# Recognizing the helix-turn-helix domain of FixJ

A binder for the LuxR-type helix-turn-helix domain of FixJ, a transcriptional regulatory protein from *Azorhizobium caulinodans*, faces a chemically mixed surface. Nonpolar side chains lie among hydroxyl, amide and charged groups, and any polar group that loses its water on binding needs a new partner.

The target sequence is: VGKRIAGLSQRERQVLECLVNGLANKTIAYDLGISPRTVEVYRANVMTKMKAASLPELVRMALLAG

The starting design, an 85-residue minibinder, is: MNPLERSAARLLRQADRLLREYKRLAAREEGTEDGPDLEEIVRSYARYSERSKRRAAEPGGATAEEVRVAQILKNNLETMIRALQ

In silico complex, binder last:
């Protein structure tokens, strides 16, 4: 899991961090200066790289890593 | 081919088709907004797909994990395509 987090880009890590903190897609989009559509793309890519089938699984993986 | 290998192969073929569609849509978006590096995302998915195929071909064949990975890849590509449409 930690190795998979290391494989995320800076932007992908920012999105993961926001998801861990429970922020909604619109809030993430606003905070990062991107569209909600773009947040969805980042989120899906992060889930693929982390091998997470769901947002709760992704959050659990991230919390356990650190 | 066992049932798990058949399932993983089917899902990976579906993912490959979805990756091509995502690539086409992403090319339309290139250079028009401050968004993700879509070229890097496409490369990442391609590497992931090839790794999954290699793992499925290893001695022992496809496992439940390989089917799960293929399903995750397919589902996430569908989401990404929807986001761009």
């Amino acid at each position: 899991v930690g190795k998979r987090i290391a494989g995320l880009s800076q932007r992908e890590r920012q999105v993961l961090e926001c998801l861990v903190n429970g922020l909604a897609n619109k809030t993430i989009a606003y905070d990062l200066g991107i569209s909600p559509r773009t947040v969805e793309v980042y989120r899906a890519n992060v889930m693929t790289k982390m091998k997470a089938a769901s947002l709760p699984e992704l959050v659990r993986m991230a919390l356990l890593a650190g | 081919m066992n049932p798990l290998e058949r399932s993983a192969a089917r899902l990976l073929r579906q993912a490959d088709r979805l990756l091509r569609e995502y690539k086409r849509l992403a090319a339309r978006e290139e250079g028009t907004e401050d968004g993700p590096d879509l070229e890097e995302i496409v490369r990442s998915y391609a590497r992931y797909s090839e790794r999954s195929k290699r793992r499925a071909a290893e001695p022992g064949g496809a496992t439940a994990e390989e089917v799960r990975v293929a399903q995750i890849l397919k589902n996430n590509l569908e989401t990404m395509i929807r986001a761009l449409q």

The site comprises a helical stretch of the target from R37 to K49, the loops on either side, and nearby R11 and E12. The binder meets it mainly with helices 2 and 3. All structures and outcomes here are computed, so each change in binding is a prediction rather than a measurement.

Substitutions are always in the binder. Each mutant is built on and compared with the reference, the best design up to that point.

## 1. Y48Q and R68F

The Y48Q, R68F mutant is predicted to bind worse than the start. In the reference, binder Y48 on helix 2 rests against target T48, while R68 on helix 3 bonds to the target's K51 backbone and pairs with its E57. The mutant cannot be placed reliably, and losing either the ring or the charge could be responsible.

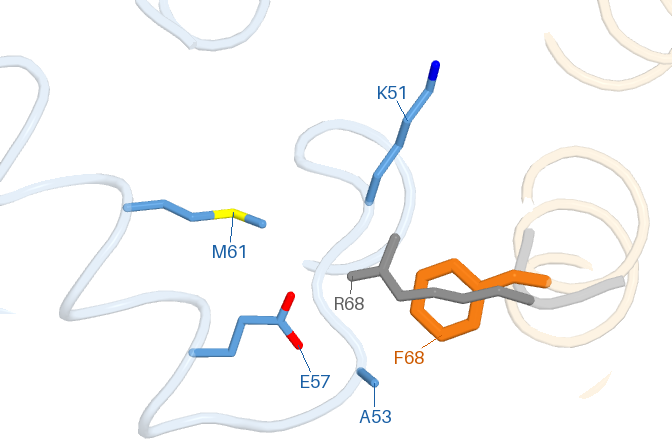
R68F is shown near target K51, A53, E57 and M61, with the old side chain gray, the new one orange and target residues blue. Here and below, any dashes link polar atoms that lie close in one sampled model; only those that persist from model to model count as bonds in the text.

## 2. E29R and N76S

Combining E29R with N76S underperforms in silico, leaving the binding geometry uncertain. E29R reverses a helix 1 charge that pairs with target R37. Binder N76, on helix 3, hydrogen-bonds to target T48 and the A44 backbone, and serine may be too short to reach both.

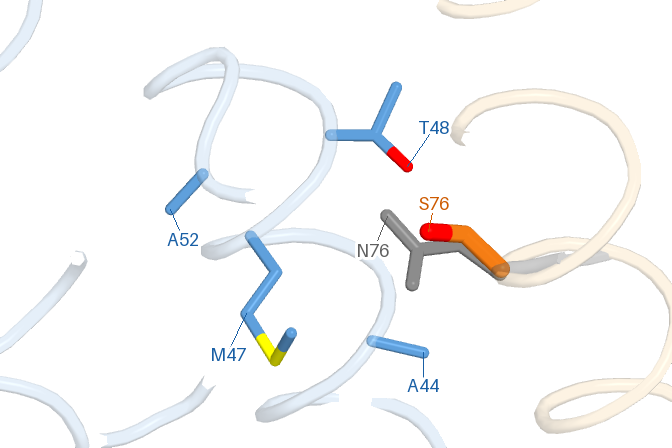
N76S is overlaid on the reference pose beside target A44, M47, T48 and A52.

## 3. E33R and I41T

With E33R and I41T, the design is predicted to bind better and becomes the reference. Binder loop position 33 has no steady partner before or after. On helix 2, threonine gives up isoleucine's packing against target V41 and only grazes N45. The benefit may be indirect, since binder D34, G35 and Y48 gain contacts with target I34, Y42 and K49, respectively.

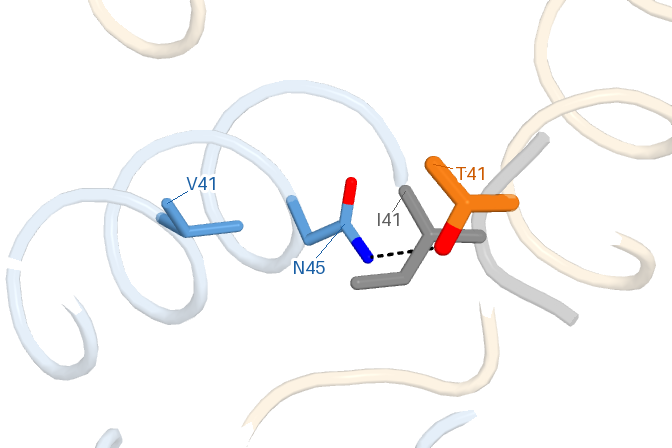
I41T is shown beside target V41 and N45.

## 4. Y45A and R68A

Y45A with R68A is predicted to destabilize the complex greatly. The alanines remove binder Y45's packing and hydrogen bond with target T48, along with R68's links to target K51 and E57. No dependable arrangement emerges, and the two effects cannot be separated.

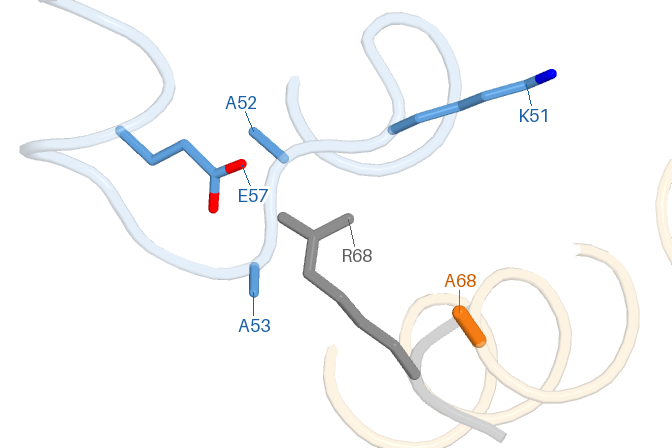
R68A is shown with target K51, A52, A53 and E57.

## 5. E29F, R33P and T41I

Predicted binding is about the same with E29F, R33P and T41I, so the reference stays. Binder F29 lies against target R37, I41 covers target V41, Y42 and N45, and P33 has no steady partner. Binder D34 and G35 lose their contacts with target I34 and Y42, which may offset the added packing.

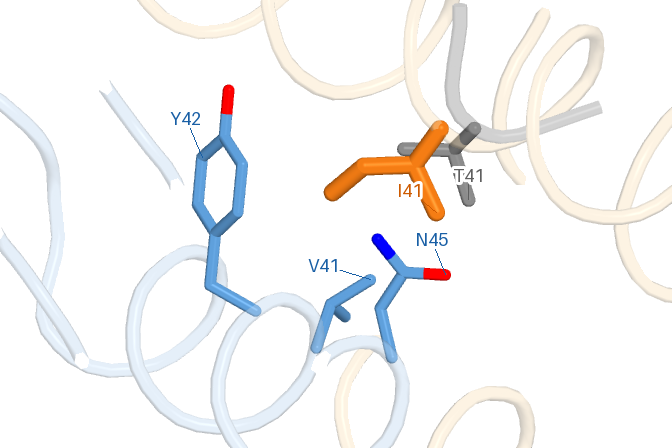
T41I is shown near target V41, Y42 and N45, with the old binder laid onto the new pose.

## 6. T41I, Y45A and S52R

The mutant carrying T41I, Y45A and S52R far outperforms the reference in silico and replaces it. All three lie on helix 2, and the binder shifts on the target. Binder I41 spans target V41, Y42 and N45, while A45 just brushes that asparagine. Binder Y22 now reaches target V41, and R33 meets the target's G33 and I34.

Removing the bulky tyrosine may let the helix settle around the isoleucine, although no substitution is isolated. Binder R52 lies near the like charge of target K51, which offers no explanation for the gain.

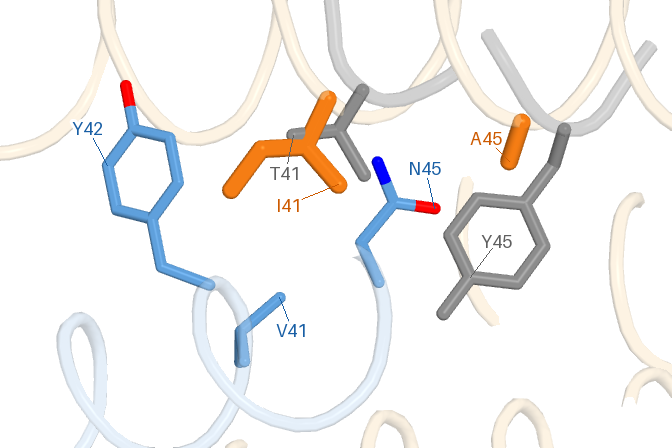
T41I and Y45A are shown near target V41, Y42 and N45, with the old binder laid onto the new pose.

## 7. T79H and L84W

T79H and L84W, both on helix 3, give a mutant predicted to bind far worse. Histidine trades threonine's packing against target A44 for a hydrogen bond to target E40. Tryptophan keeps leucine's contact with target R37 but loses V41. The larger rings probably fit this surface less closely.

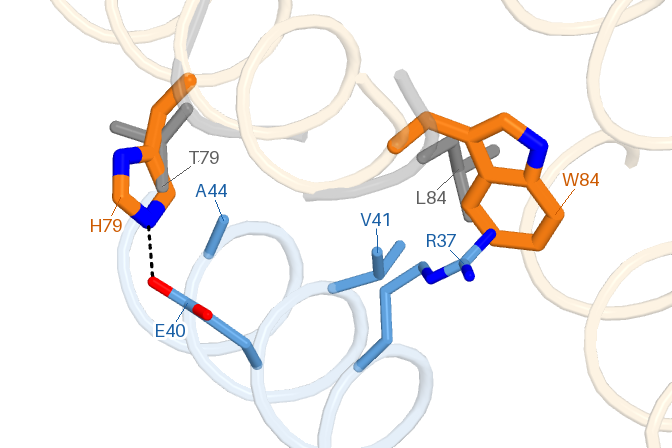
L84W and T79H are shown with target R37, E40, V41 and A44.

## 8. E29N and I72W

A large destabilization is predicted for E29N with I72W. Neutral asparagine cannot keep the salt bridge to target R37. Binder I72, on helix 3, nestles against the target's K51–A53 loop, where tryptophan may be too large, though the mutant's placement is too uncertain to tell.

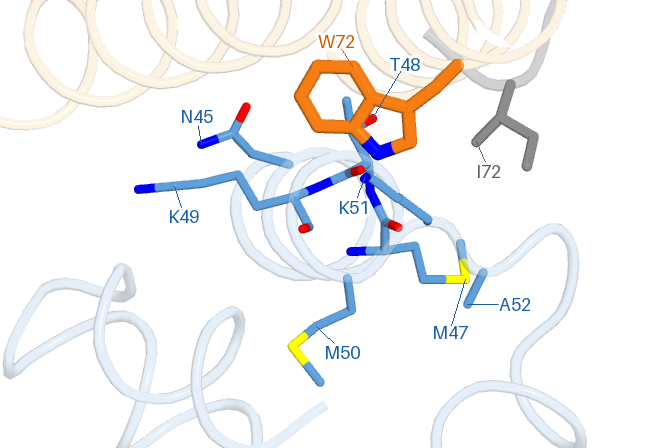
I72W is overlaid on the reference pose near target T48, K51 and A52.

## 9. Y22R, I72V and A83S

Together, Y22R, I72V and A83S underperform severely in silico, and no trustworthy complex results. In the reference, these positions touch target V41, the K51–A53 loop and E40, respectively. Placing a charge beside valine, shortening the loop contact or adding a hydroxyl could each be costly.

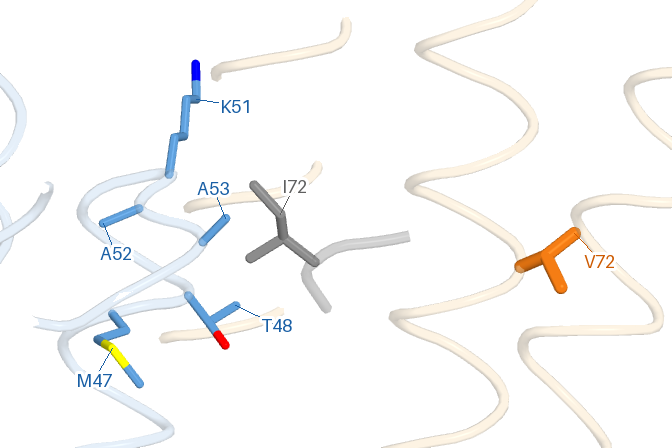
I72V is overlaid on the reference pose near target K51, A52 and A53.

## 10. D37P, I41R and I72L

The D37P, I41R, I72L mutant is predicted to bind far worse, with its orientation unresolved. Binder D37 pairs with target R11 and hydrogen-bonds to target Y42, whereas proline can do neither and may distort helix 2. Arginine brings charge to the target's V41 and Y42 patch, and leucine changes the shape offered to its K51–A53 loop.

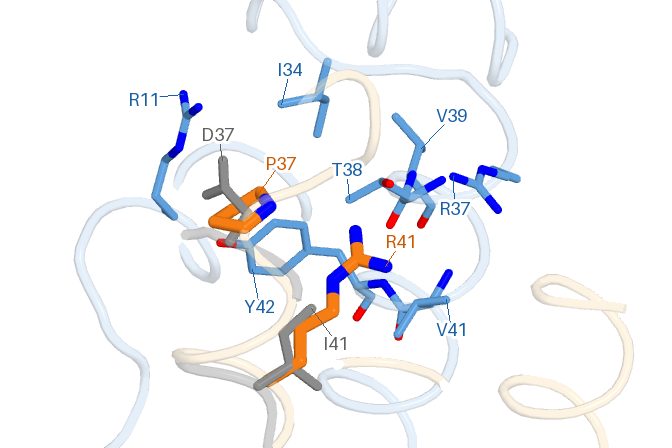
I41R and D37P are overlaid on the reference pose near target R11, T38, V41 and Y42.

## 11. D34S and Y48Q

D34S plus Y48Q is predicted to destabilize the complex sharply. Binder D34, early in helix 2, hydrogen-bonds to target S35 and T38, while Y48 lies across target T48 and K49 and bonds to the T48 backbone. Serine and glutamine may lack the necessary reach and flat surface, but no reliable structure confirms this.

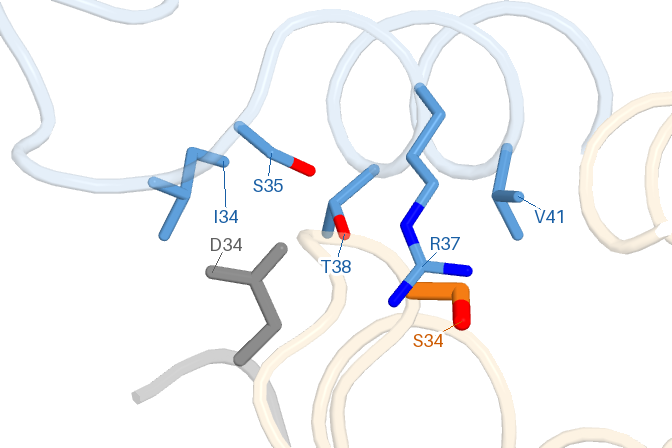
D34S is overlaid on the reference pose near target I34, S35 and T38.

## 12. I72R and N76S

Far worse binding is predicted for I72R with N76S, and the mutant finds no convincing position. A long cation replaces the nonpolar contact with the target's K51–A53 loop, and serine removes the amide that bonds to target T48. Either could loosen helix 3.

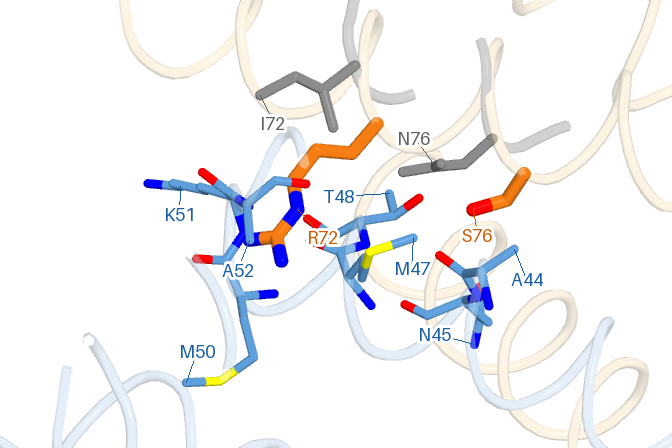
I72R and N76S are overlaid on the reference pose near target A44, T48, K51 and A52.

## 13. R33A and T79N

R33A with T79N underperforms by a wide margin in silico. Alanine loses arginine's contact with target G33 and I34, and asparagine only skims target A44. Binder R68 regains its salt bridge to target E57, apparently too little to make up for the lost packing.

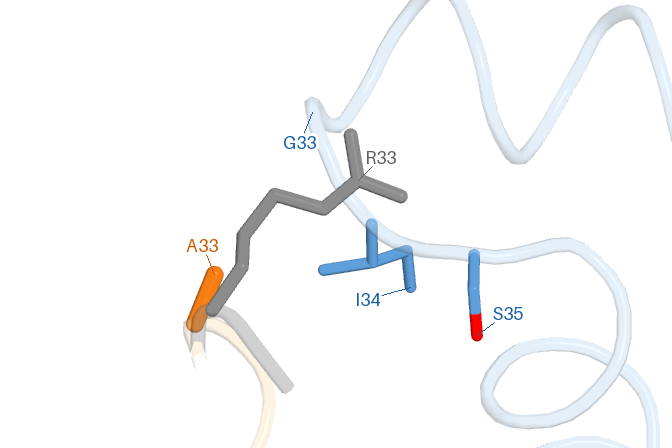
R33A is shown beside target G33, I34 and S35.

## 14. I41A and V69W

The I41A, V69W mutant is predicted to bind much worse. Binder A41 makes a backbone hydrogen bond with target N45 but no longer covers V41 and Y42. On helix 3, tryptophan touches target K51 just as valine does. The missing isoleucine is the likelier cause, though added bulk may contribute.

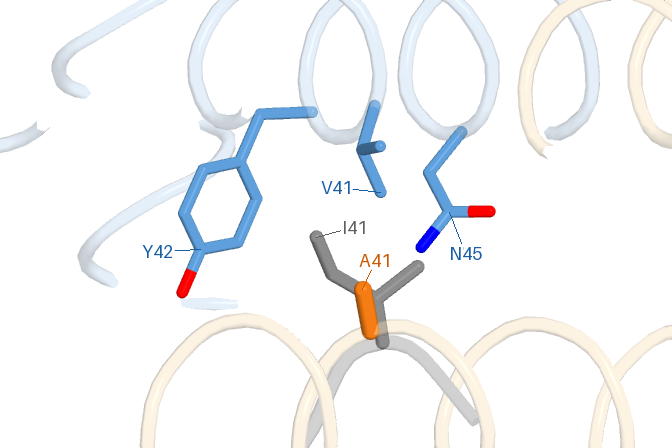
I41A is shown with target V41, Y42 and N45.

## 15. E40D, L73Q and A83G

E40D, L73Q and A83G are predicted to destabilize the complex greatly. Binder D40 gains a hydrogen bond to target S9, and Q73 retains contact with target T48. Glycine loses alanine's packing against target E40 and may weaken helix 3, while binder L38 loses touch with target V41.

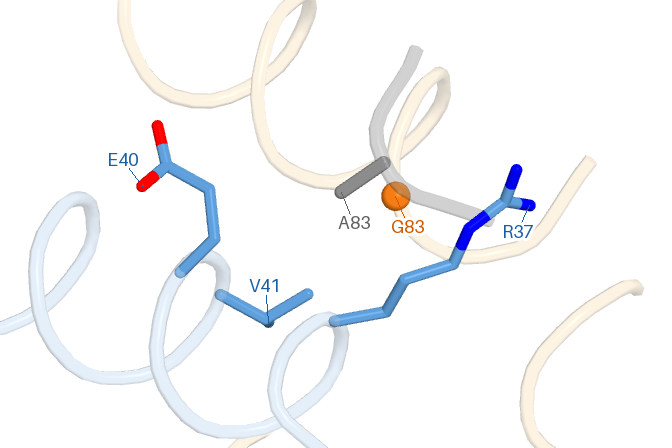
A83G is shown near target R37, E40 and V41.

## 16. Y22F and L73H

Y22F with L73H is predicted to stabilize the complex, and both are kept. Binder position 22 still meets target V41, and position 73 still meets target T48. Dropping a hydroxyl beside valine may help, but the contacts do not clearly explain the gain.

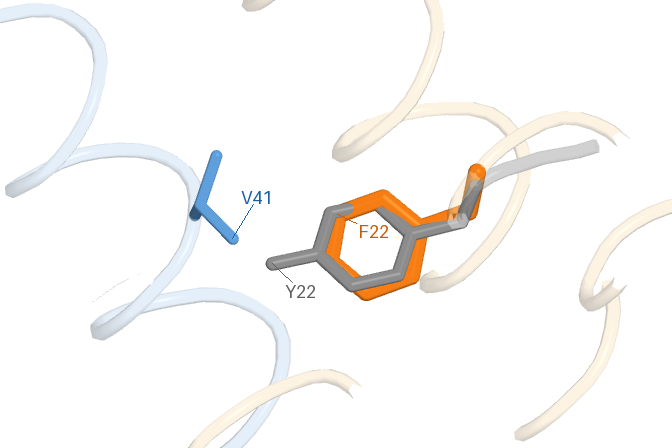
Y22F is shown beside target V41.

## What the target asks of a binder

Mutant 16 is the best overall and is predicted to bind far better than the start, with a confidently modelled interface. It carries Y22F, E33R, Y45A, S52R and L73H.

Its sequence is: MNPLERSAARLLRQADRLLREFKRLAAREEGTRDGPDLEEIVRSAARYSERRKRRAAEPGGATAEEVRVAQIHKNNLETMIRALQ

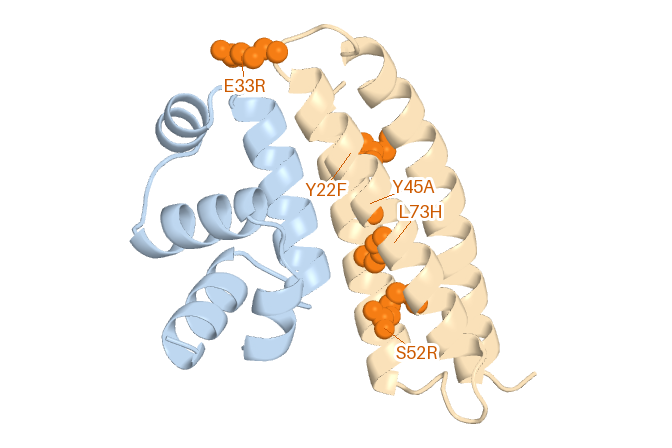
The final complex is shown with the target pale blue, the binder pale orange and side chains that differ from the start as orange spheres.

The predictions favor a nonpolar center, with binder F22, L38, I41, M80 and L84 gathered around target V41 and compact T79 against target A44. Isoleucine at binder position 41 does best alongside a small A45 and R52, although threonine is tolerated in another background. Farther along, binder Y48 and H73 offer rings to target T48, and branched I72 meets target A52 and A53.

Around this center, the favored design matches polar groups. Acidic binder E29 and D37 pair with target R37 and R11, D34 bonds to target S35 and T38, and the amide of N76 bonds to target T48. Long binder R33 lies along target G33 and I34.

The predictions disfavor arginine at binder positions 22, 41 and 72, large rings at 72, 79 and 84, and trimming positions 33, 34, 41, 76 or 83 to the smallest side chains. Each of these warnings rests on mutants with several substitutions, so it is firmer for the combination than for any single residue.